The binder covers a patch of the UPF0102 protein US96_C0013G0009, from the Microgenomates group, made up of one face of a helix, a neighbouring strand and the loops around them. The binder is a 77-residue miniprotein with three helices. All structures and changes in binding described here come from computation, not experiment.

Target sequence: MSEIQARRDHGEKLEFMKISNPTARMGEDLAANFLKKKGYKIIDRNFRLGYGEIDIIAVKKNTLVFVEVKTRRGSLYGTPFEQISSNKLRTIVRTAQFYKLNNPKLPGSLRIDAIGVILDENMNLKDLQHIENITL

Starting binder: QIFLDNLSDEFIRDLAADLLGMLAEALRDADRDDDRDRRDFRREIAIIARIFRRYGRFFWRRMSDDERRAFIAFLRR

The predicted pose of the binder on its target:
């Protein structure tokens, strides 16, 4: 199914963004499953506030972890995970701060992670790279 | 990494400004879009209100008079 493009003008339902990218959705599901197998508890997904978006929010031990997922399809040899721009990272950090303020009982130790997902042409998992604490 | 424990005056001011801006935008968009699913805007407004109620005195000291009036008006809705 192709990505549904929606227009935000006039409030019509056809403007509604339902699925932005099937490849991105597959990658997020794979990332969530990967995190679960690593002992993370997924507590929220696709959190949005203002212009900020966080793909996966999880807890492991005493750390509240906010995960940005990047998904690509194709043949990539040894390509490093694409760096997240400083502006995007700043937005992720601010959105994470709002999430914690709205959930005071969650752990106070916050961490921003990235997961890179590479799919082959058949949408099968080719590689997955988890980078912890990308604010360092 | 515990950045919420550092509630400096500059941090609180920036946070309050961002929250007020998001609130104004959400209220404005809710007025214009009568055919849209309004649950996302209500959810955002509720989150912002909850943060202000919980941390309001820290934000209050950094607000202008106009921002304070807008905040009080919002709390009465």
């Amino acid at each position: 199914m192709s990505e549904i493009q929606a227009r935000r003008d006039h409030g019509e339902k056809l403007e509604f963004m339902k699925i932005s990218n099937p490849t991105a959705r597959m990658g997020e599901d794979l990332a969530a499953n990967f995190l679960k197998k690593k002992g993370y508890k997924i507590i929220d997904r696709n959190f949005r506030l203002g212009y900020g978006e966080i793909d996966i929010i999880a807890v492991k031990k005493n750390t509240l972890v906010f995960v940005e997922v990047k998904t690509r399809r194709g043949s990539l040899y040894g390509t490093p995970f694409e760096q997240i721009s400083s502006n995007k990272l700043r937005t992720i950090v601010r959105t994470a701060q709002f999430y914690k303020l709205n959930n005071p009982k969650l752990p106070g130790s916050l961490r921003i992670d990235a997961i890179g997902v590479i799919l082959d042409e058949n949408m099968n998992l080719k590689d997955l790279q988890h980078i912890e604490n990308i604010t360092l | 990494q515990i950045f919420l424990d550092n509630l400096s005056d500059e941090f609180i001011r920036d946070l309050a400004a961002d929250l007020l801006g998001m609130l104004a935008e959400a209220l404005r968009d809710a007025d214009r879009d009568d055919d849209r699913d309004r649950r996302d805007f209500r959810r955002e407004i509720a989150i912002i209100a909850r943060i202000f109620r919980r941390y309001g005195r820290f934000f209050w000291r950094r607000m202008s008079d106009d921002e304070r009036r807008a905040f009080i008006a919002f709390l009465r809705r």

Each step mutates the current lead, the best binder so far, and is compared with it. Residues belong to the binder unless marked as the target's.

## Step 1

What does A17→V do? A17 sits in helix 1 and has no regular contact with the target.

Result: Predicted binding is essentially unchanged, and the starting binder remains the lead. Valine does not engage the target either, so its extra bulk probably has little to act on.

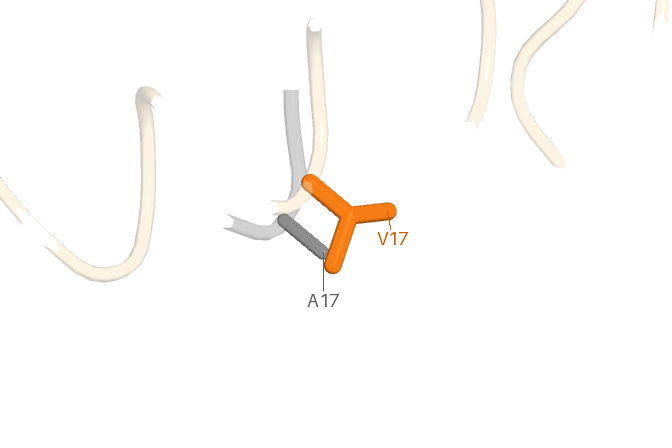
A17→V, with no target residue near enough to draw; in the close-ups, old side chains are gray, new ones orange and target residues blue. Dashes in these pictures mark polar contacts in a single prediction; the text goes by what most predictions agree on, which may be fewer bonds.

## Step 2

What follows from L7→F? L7, in the loop before helix 1, makes no lasting target contact.

Result: The mutation is predicted to improve binding and is kept. The binder settles into a different position, although F7 forms no consistent contact itself. The benefit may be indirect; the contacts do not explain it.

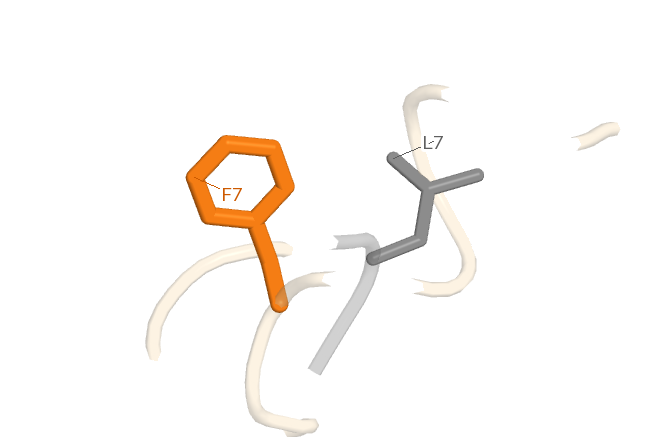
L7→F, with the old binder laid onto the new pose and no target residue close enough to show.

## Step 3

How does L4→R + L15→E + M22→I fare? Loop residue L4 touches target L101. In helix 1, L15 rests on target R94 and F98, and M22 on target L49, G50 and F98.

Result: This set is predicted to impair binding severely and is dropped. The binder can no longer be placed reliably. A likely cause is that two leucines facing a largely nonpolar surface become charged, and charges are costly to bury.

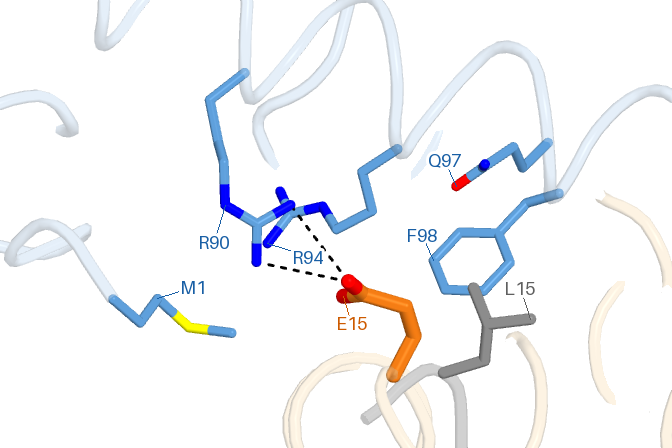
L15→E beside target R90, R94, Q97 and F98.

## Step 4

What about L15→I + A17→V + M22→I + D40→Q? L15 and M22 flank target F98, while A17 and helix 2's D40 have no regular target partner.

Result: Binding is predicted to improve, and all four mutations enter the current lead. Both isoleucines keep their predecessors' contacts. Q40 lies against target R48 and hydrogen-bonds to its backbone, though I47 loses target L49 and I51 loses target F98. Glutamine's longer reach and amide donor may help, but its share cannot be separated. Since I22 is tolerated here, the charged mutations look more responsible for step 3.

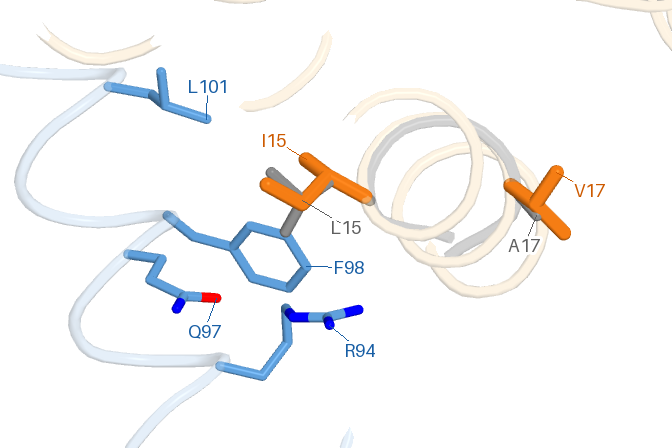
L15→I and A17→V, with target R94, Q97, F98 and L101.

## Step 5

What happens with D18→E + R36→A + I48→A + R54→L? D18 in helix 1 forms a salt bridge with target R94. In helix 2, R36 grazes target F16, I48 touches target L49, and R54 lies against target P104.

Result: The combination is predicted to impair binding and is set aside. E18 keeps the salt bridge and adds target F98, L54 still meets target P104, and A36 brushes target E15. A48 falls short of target L49. That lost nonpolar contact may matter, even though I47 regains the same partner and I15 reaches target L101.

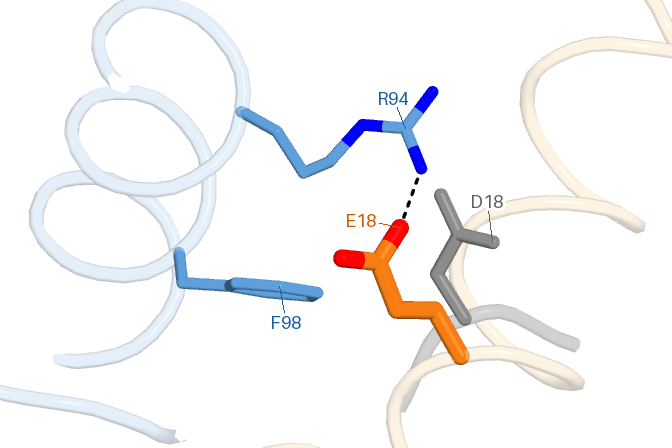
D18→E next to target R94 and F98.

## Step 6

How does the binder respond to F3→A + L4→F + D14→S + E44→P? Loop residue F3 nestles among target K100, L101, G108 and L110, and L4 touches target L101. D14 in helix 1 skims target R94. E44 in helix 2 contacts target L49 and hydrogen-bonds to the backbone of target G50.

Result: These mutations are predicted to impair binding, so none is kept. The binder moves, A3 loses the phenylalanine's contacts, and both P44 and Q40 lack the earlier backbone hydrogen bonds. F4 retains target L101, while S14 and E25 gain hydrogen bonds to target R94 and Y51, respectively. Those gains probably cannot offset removing a well-buried ring and putting proline in a helix.

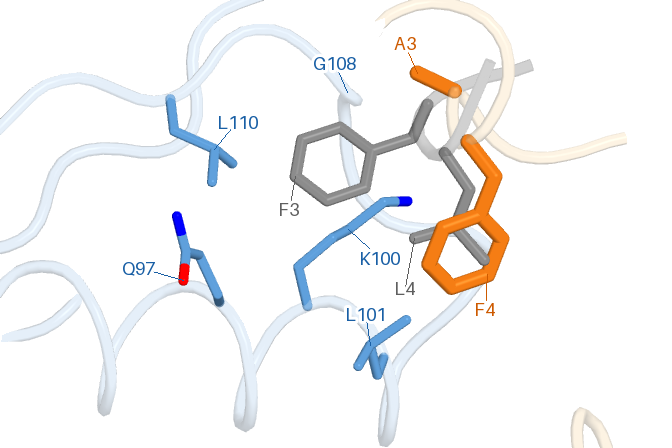
F3→A and L4→F, with target Q97, K100, L101, G108 and L110.

## Step 7

What comes of L4→F + E25→K + R54→A + F59→V? L4 touches target L101, E25 in helix 1 brushes target Y51, and R54 meets target P104. F59 in helix 2 has no target partner.

Result: Predicted binding is impaired, and the current lead stands. In a rearranged complex, F4 takes up target K100, L101 and G108 while F3 loses most of its contacts. K25 reaches target G50 and Y51, but A54 lets go of target P104. The new ring may displace F3 instead of adding to it, and V59 could weaken the binder's own packing.

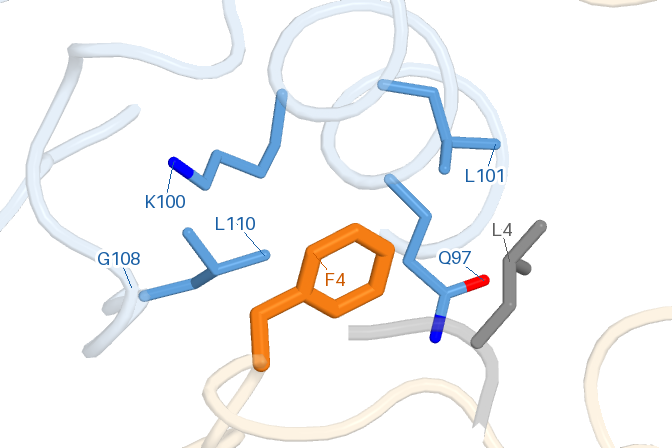
L4→F near target K100, L101, G108 and L110, with the old binder laid onto the new pose.

## Step 8

What is the effect of N6→R + R62→V + D66→R + R77→L? These lie in the opening loop, helix 2, helix 3 and the tail, respectively, and none regularly touches the target.

Result: Together they are predicted to improve binding, and all are carried forward. R6 hydrogen-bonds to the backbone of target G108, while the others remain out of contact. The long arginine may tether the loop, although the distant mutations could also contribute through the binder's fold.

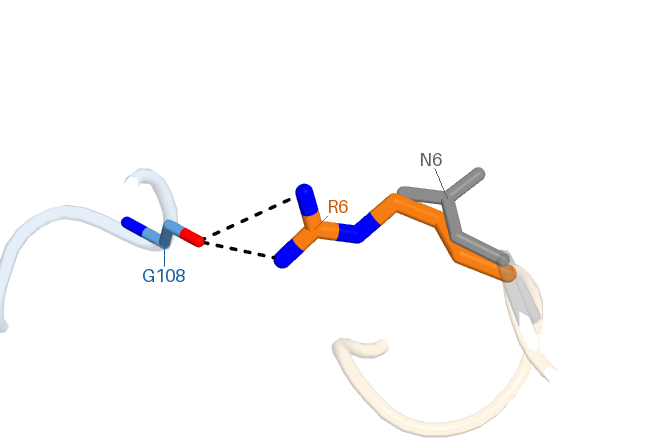
N6→R beside target G108.

## Step 9

Where does F11→L + Q40→I + E44→D lead? F11 in helix 1 rests on target Q97. Q40 and E44 hydrogen-bond to the backbones of target R48 and G50, respectively.

Result: Predicted binding hardly changes, so the set is not adopted. L11 only grazes target R94, and I40 loses target R48, but D44 keeps the glutamate's contacts. R43 now bonds to the backbone of target R48, possibly standing in for Q40.

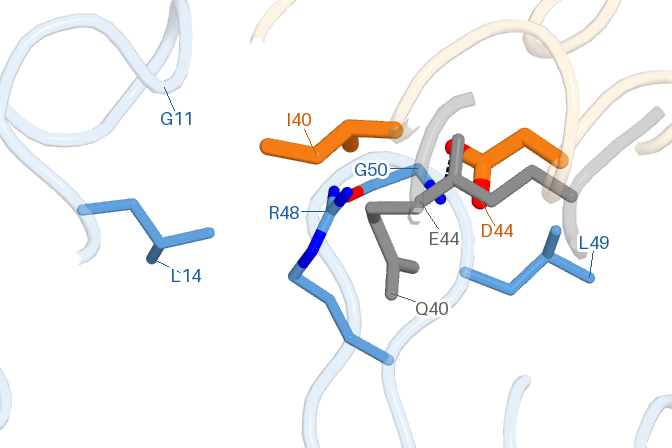
Q40→I and E44→D, with target R48, L49 and G50.

## Step 10

What does L19→F + I47→N + R54→S + Y55→H do? L19 in helix 1 touches target F98. In helix 2, I47 contacts target F47 and N102, R54 meets target P104, and Y55 lies on target L101 and hydrogen-bonds to its backbone.

Result: A large impairment of binding is predicted, with no dependable placement of the binder, and the set is discarded. Asparagine and histidine offer less nonpolar surface, and F19 may crowd target F98. Any of these could contribute.

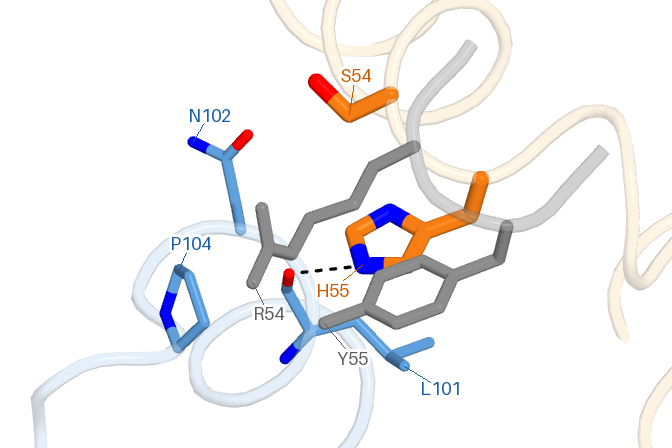
R54→S and Y55→H near target L101, N102 and P104.

## Step 11

How does D18→E + L19→Y + E44→L + I47→L turn out? D18 pairs with target R94, L19 touches target F98, E44 engages target L49 and G50, and I47 meets target F47 and N102.

Result: This too is predicted to impair binding greatly and is dropped. The binder's position becomes uncertain. E18 kept its salt bridge in step 5, so likelier causes are a bulky ring at 19, the loss of hydrogen bonding at 44, or the altered branching at 47.

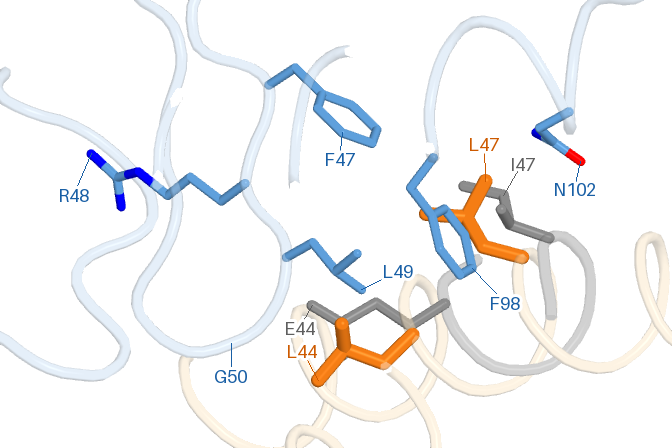
E44→L and I47→L, with target F47, R48, L49, G50, F98 and N102.

## Step 12

What follows from F11→H + I15→R + I47→K? F11 touches target Q97, I15 lies across target R94, Q97 and F98, and I47 contacts target F47 and N102.

Result: Binding is predicted to be heavily impaired, and the current lead is retained. No trustworthy arrangement of the complex emerges. Positive charges replace two nonpolar side chains at the interface, and R15 would probably be repelled by target R94.

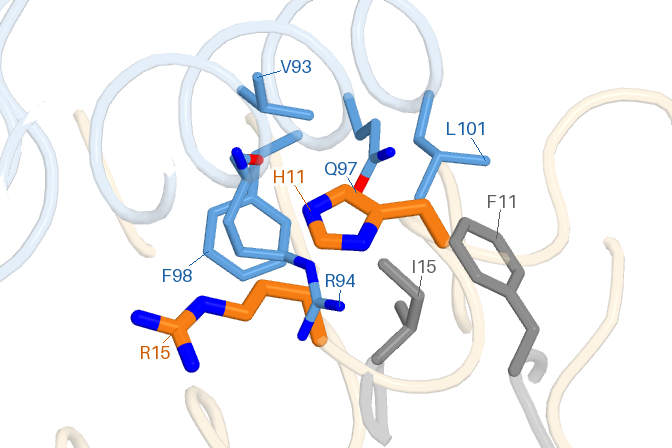
F11→H and I15→R near target R94, Q97, F98 and L101, with the variant laid onto the earlier design's pose.

## Step 13

What about R6→M + I15→F + E25→K + I51→E? R6 bonds to target G108, I15 covers target R94, Q97 and F98, and E25 skims target Y51. I51 in helix 2 sits against target F98, L101 and N102.

Result: The mutations are predicted to impair binding sharply and are rejected. Again the binder has no reliable position. E51 would put a charge against nonpolar side chains, F15 may be too large, and methionine cannot supply arginine's hydrogen bond.

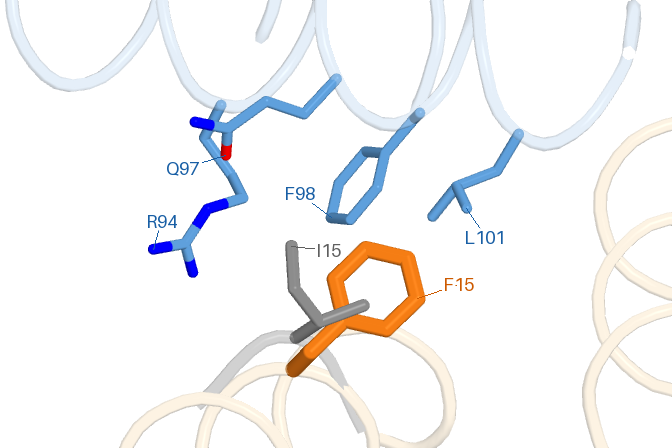
I15→F among target R94, Q97, F98 and L101, with the variant laid onto the earlier design's pose.

## Step 14

What does E25→D change? E25 makes only glancing contact with target Y51.

Result: Predicted binding stays about level, and E25 is retained. Aspartate brushes the same tyrosine, and R43 picks up target F47. Shortening an acid at the rim of the interface appears to matter little.

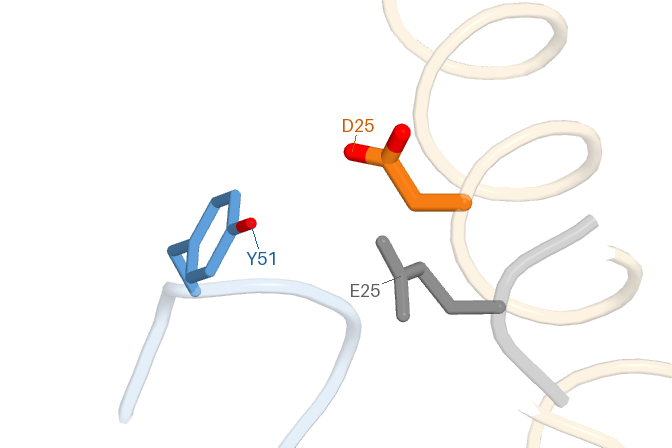
E25→D beside target Y51.

## Step 15

How does E10→D + F11→E + A26→L fare? All three are in helix 1, where F11 touches target Q97 and the other two have no regular target contact.

Result: The trio is predicted to improve binding and joins the current lead. None of the new side chains holds on to the target, though R54 gains a hydrogen bond to the backbone of target L101. The ring at 11 seems dispensable. Acids near the start of a helix can stabilize it, but the contacts do not establish the cause.

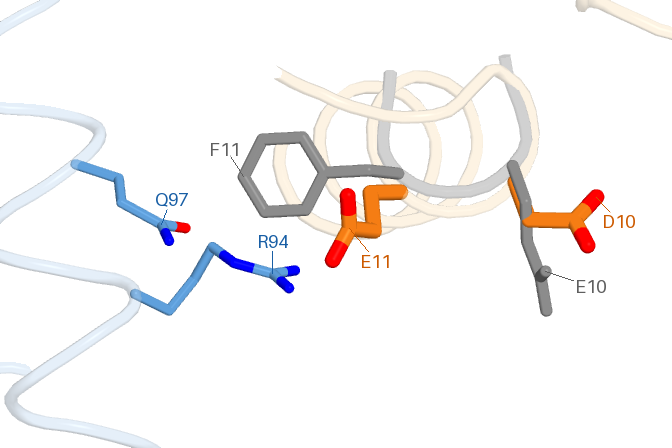
E10→D and F11→E, with target R94 and Q97.

## Step 16

What happens with E25→I? The glutamate still just brushes target Y51.

Result: No appreciable change in binding is predicted, so the mutation is left out. Isoleucine sits more fully against the tyrosine, but this peripheral contact seems to add little.

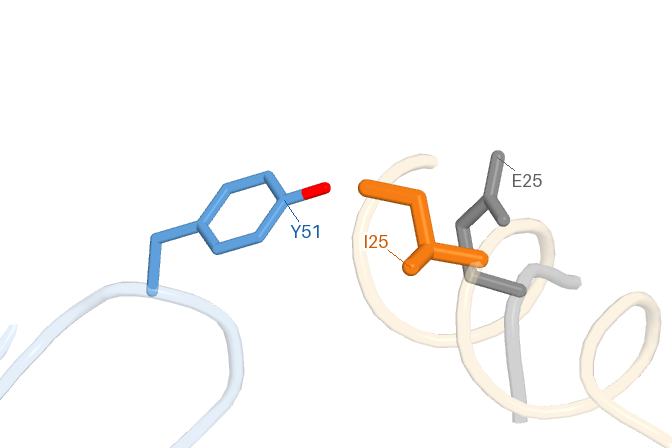
E25→I next to target Y51.

## Step 17

What comes of F3→H + Q40→F + I48→L? F3 contacts target K100, L101, G108 and L110, Q40 bonds to target R48, and I48 touches target L49.

Result: The set is predicted to impair binding substantially and is not kept. The binder repositions, leaving H3 only skimming target G108 and S109. F40 turns to target E15 and F16, L48 keeps target L49, and R6 and R54 lose their backbone hydrogen bonds. As with alanine in step 6, replacing F3 may loosen the loop, here with a more polar ring.

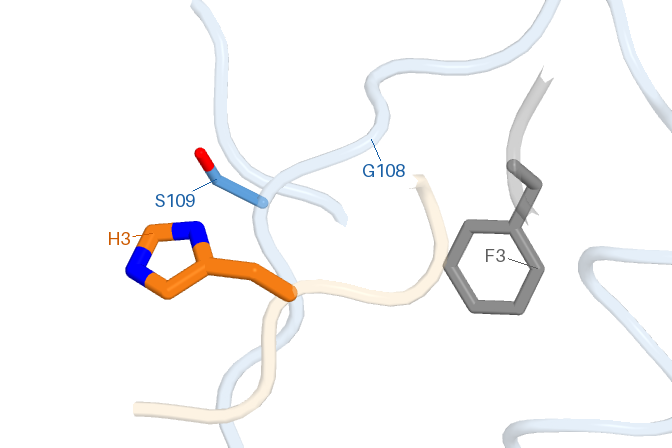
F3→H near target G108 and S109, with the old binder laid onto the new pose.

## Step 18

What is the effect of G21→A? G21 lies in helix 1 without a target partner.

Result: Predicted binding is much the same, and the current lead stays. Alanine makes no consistent contact either, and its greater preference for helices brings no evident benefit.

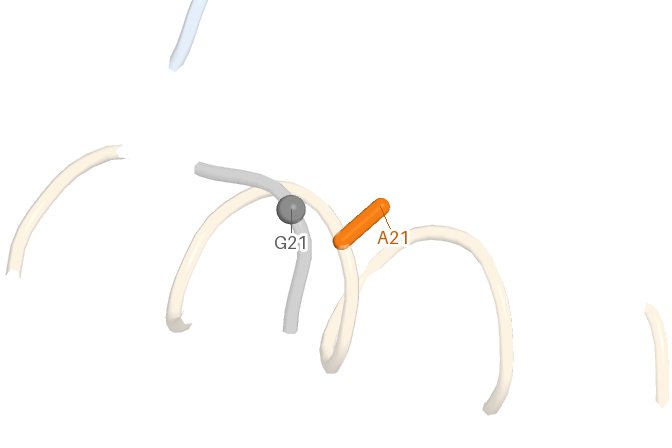
G21→A, with no target residue near enough to draw.

## Step 19

How does the binder respond to I15→R + E25→F + E44→Y? I15 rests on target R94 and F98, and E25 grazes target Y51. E44 forms a salt bridge with target R48, touches target L49 and bonds to the backbone of target G50.

Result: These mutations are predicted to impair binding markedly and are dropped. In the displaced binder, R15 hydrogen-bonds to target Q97 but brings its charge close to target R94. Y44 touches target R48 and L49 without the salt bridge or backbone bond, Q40 loses its hydrogen bond, and F25 merely skims target Y51. Repulsion and lost polar contacts probably combine.

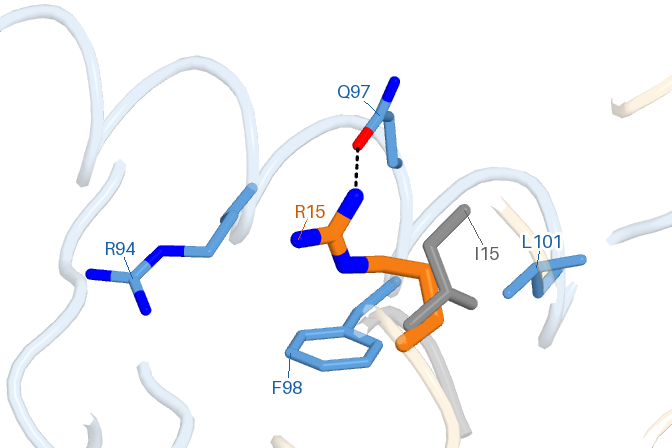
I15→R with target R94, Q97, F98 and L101.

## What this target wants

The best design overall is the lead from step 15, which carries the mutations of steps 2, 4, 8 and 15. It is predicted to bind far better than the starting binder, with a confidently modelled interface.

Final binder: QIFLDRFSDDEIRDIAVDLLGILAELLRDADRDDDRDRRQFRREIAIIARIFRRYGRFFWRVMSDRERRAFIAFLRL

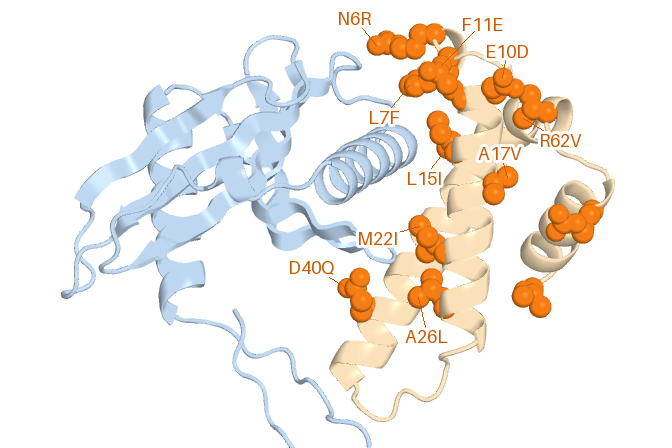
The final complex, with the target pale blue, the binder pale orange and side chains that differ from the start as orange spheres.

Most mutations were tested in groups, so the preferences at individual positions are inferences.

The predictions favor a nonpolar centre over target L49, F98 and L101, supplied by the aliphatic side chains of I15, L19, I22, I48 and I51, with I47 alongside on target F47 and N102. They also favor phenylalanine at 3, against target K100, L101, G108 and L110, supported by L4 and Y55 on target L101. F7 ends up touching target Q97.

Around this centre, the predictions favor well-placed polar groups: an acid at 18 for target R94, an acid at 44 for target R48 and the backbone of target G50, and hydrogen-bond donors at 6, 40, 54 and 55 for the target's backbone. Positions 11, 17, 21 and 25 appear more forgiving.

The predictions argue against charges at 15, 47 or 51, aromatic rings at 15 or 19, a small or polar residue at 3, and proline, leucine or tyrosine in place of the acid at 44.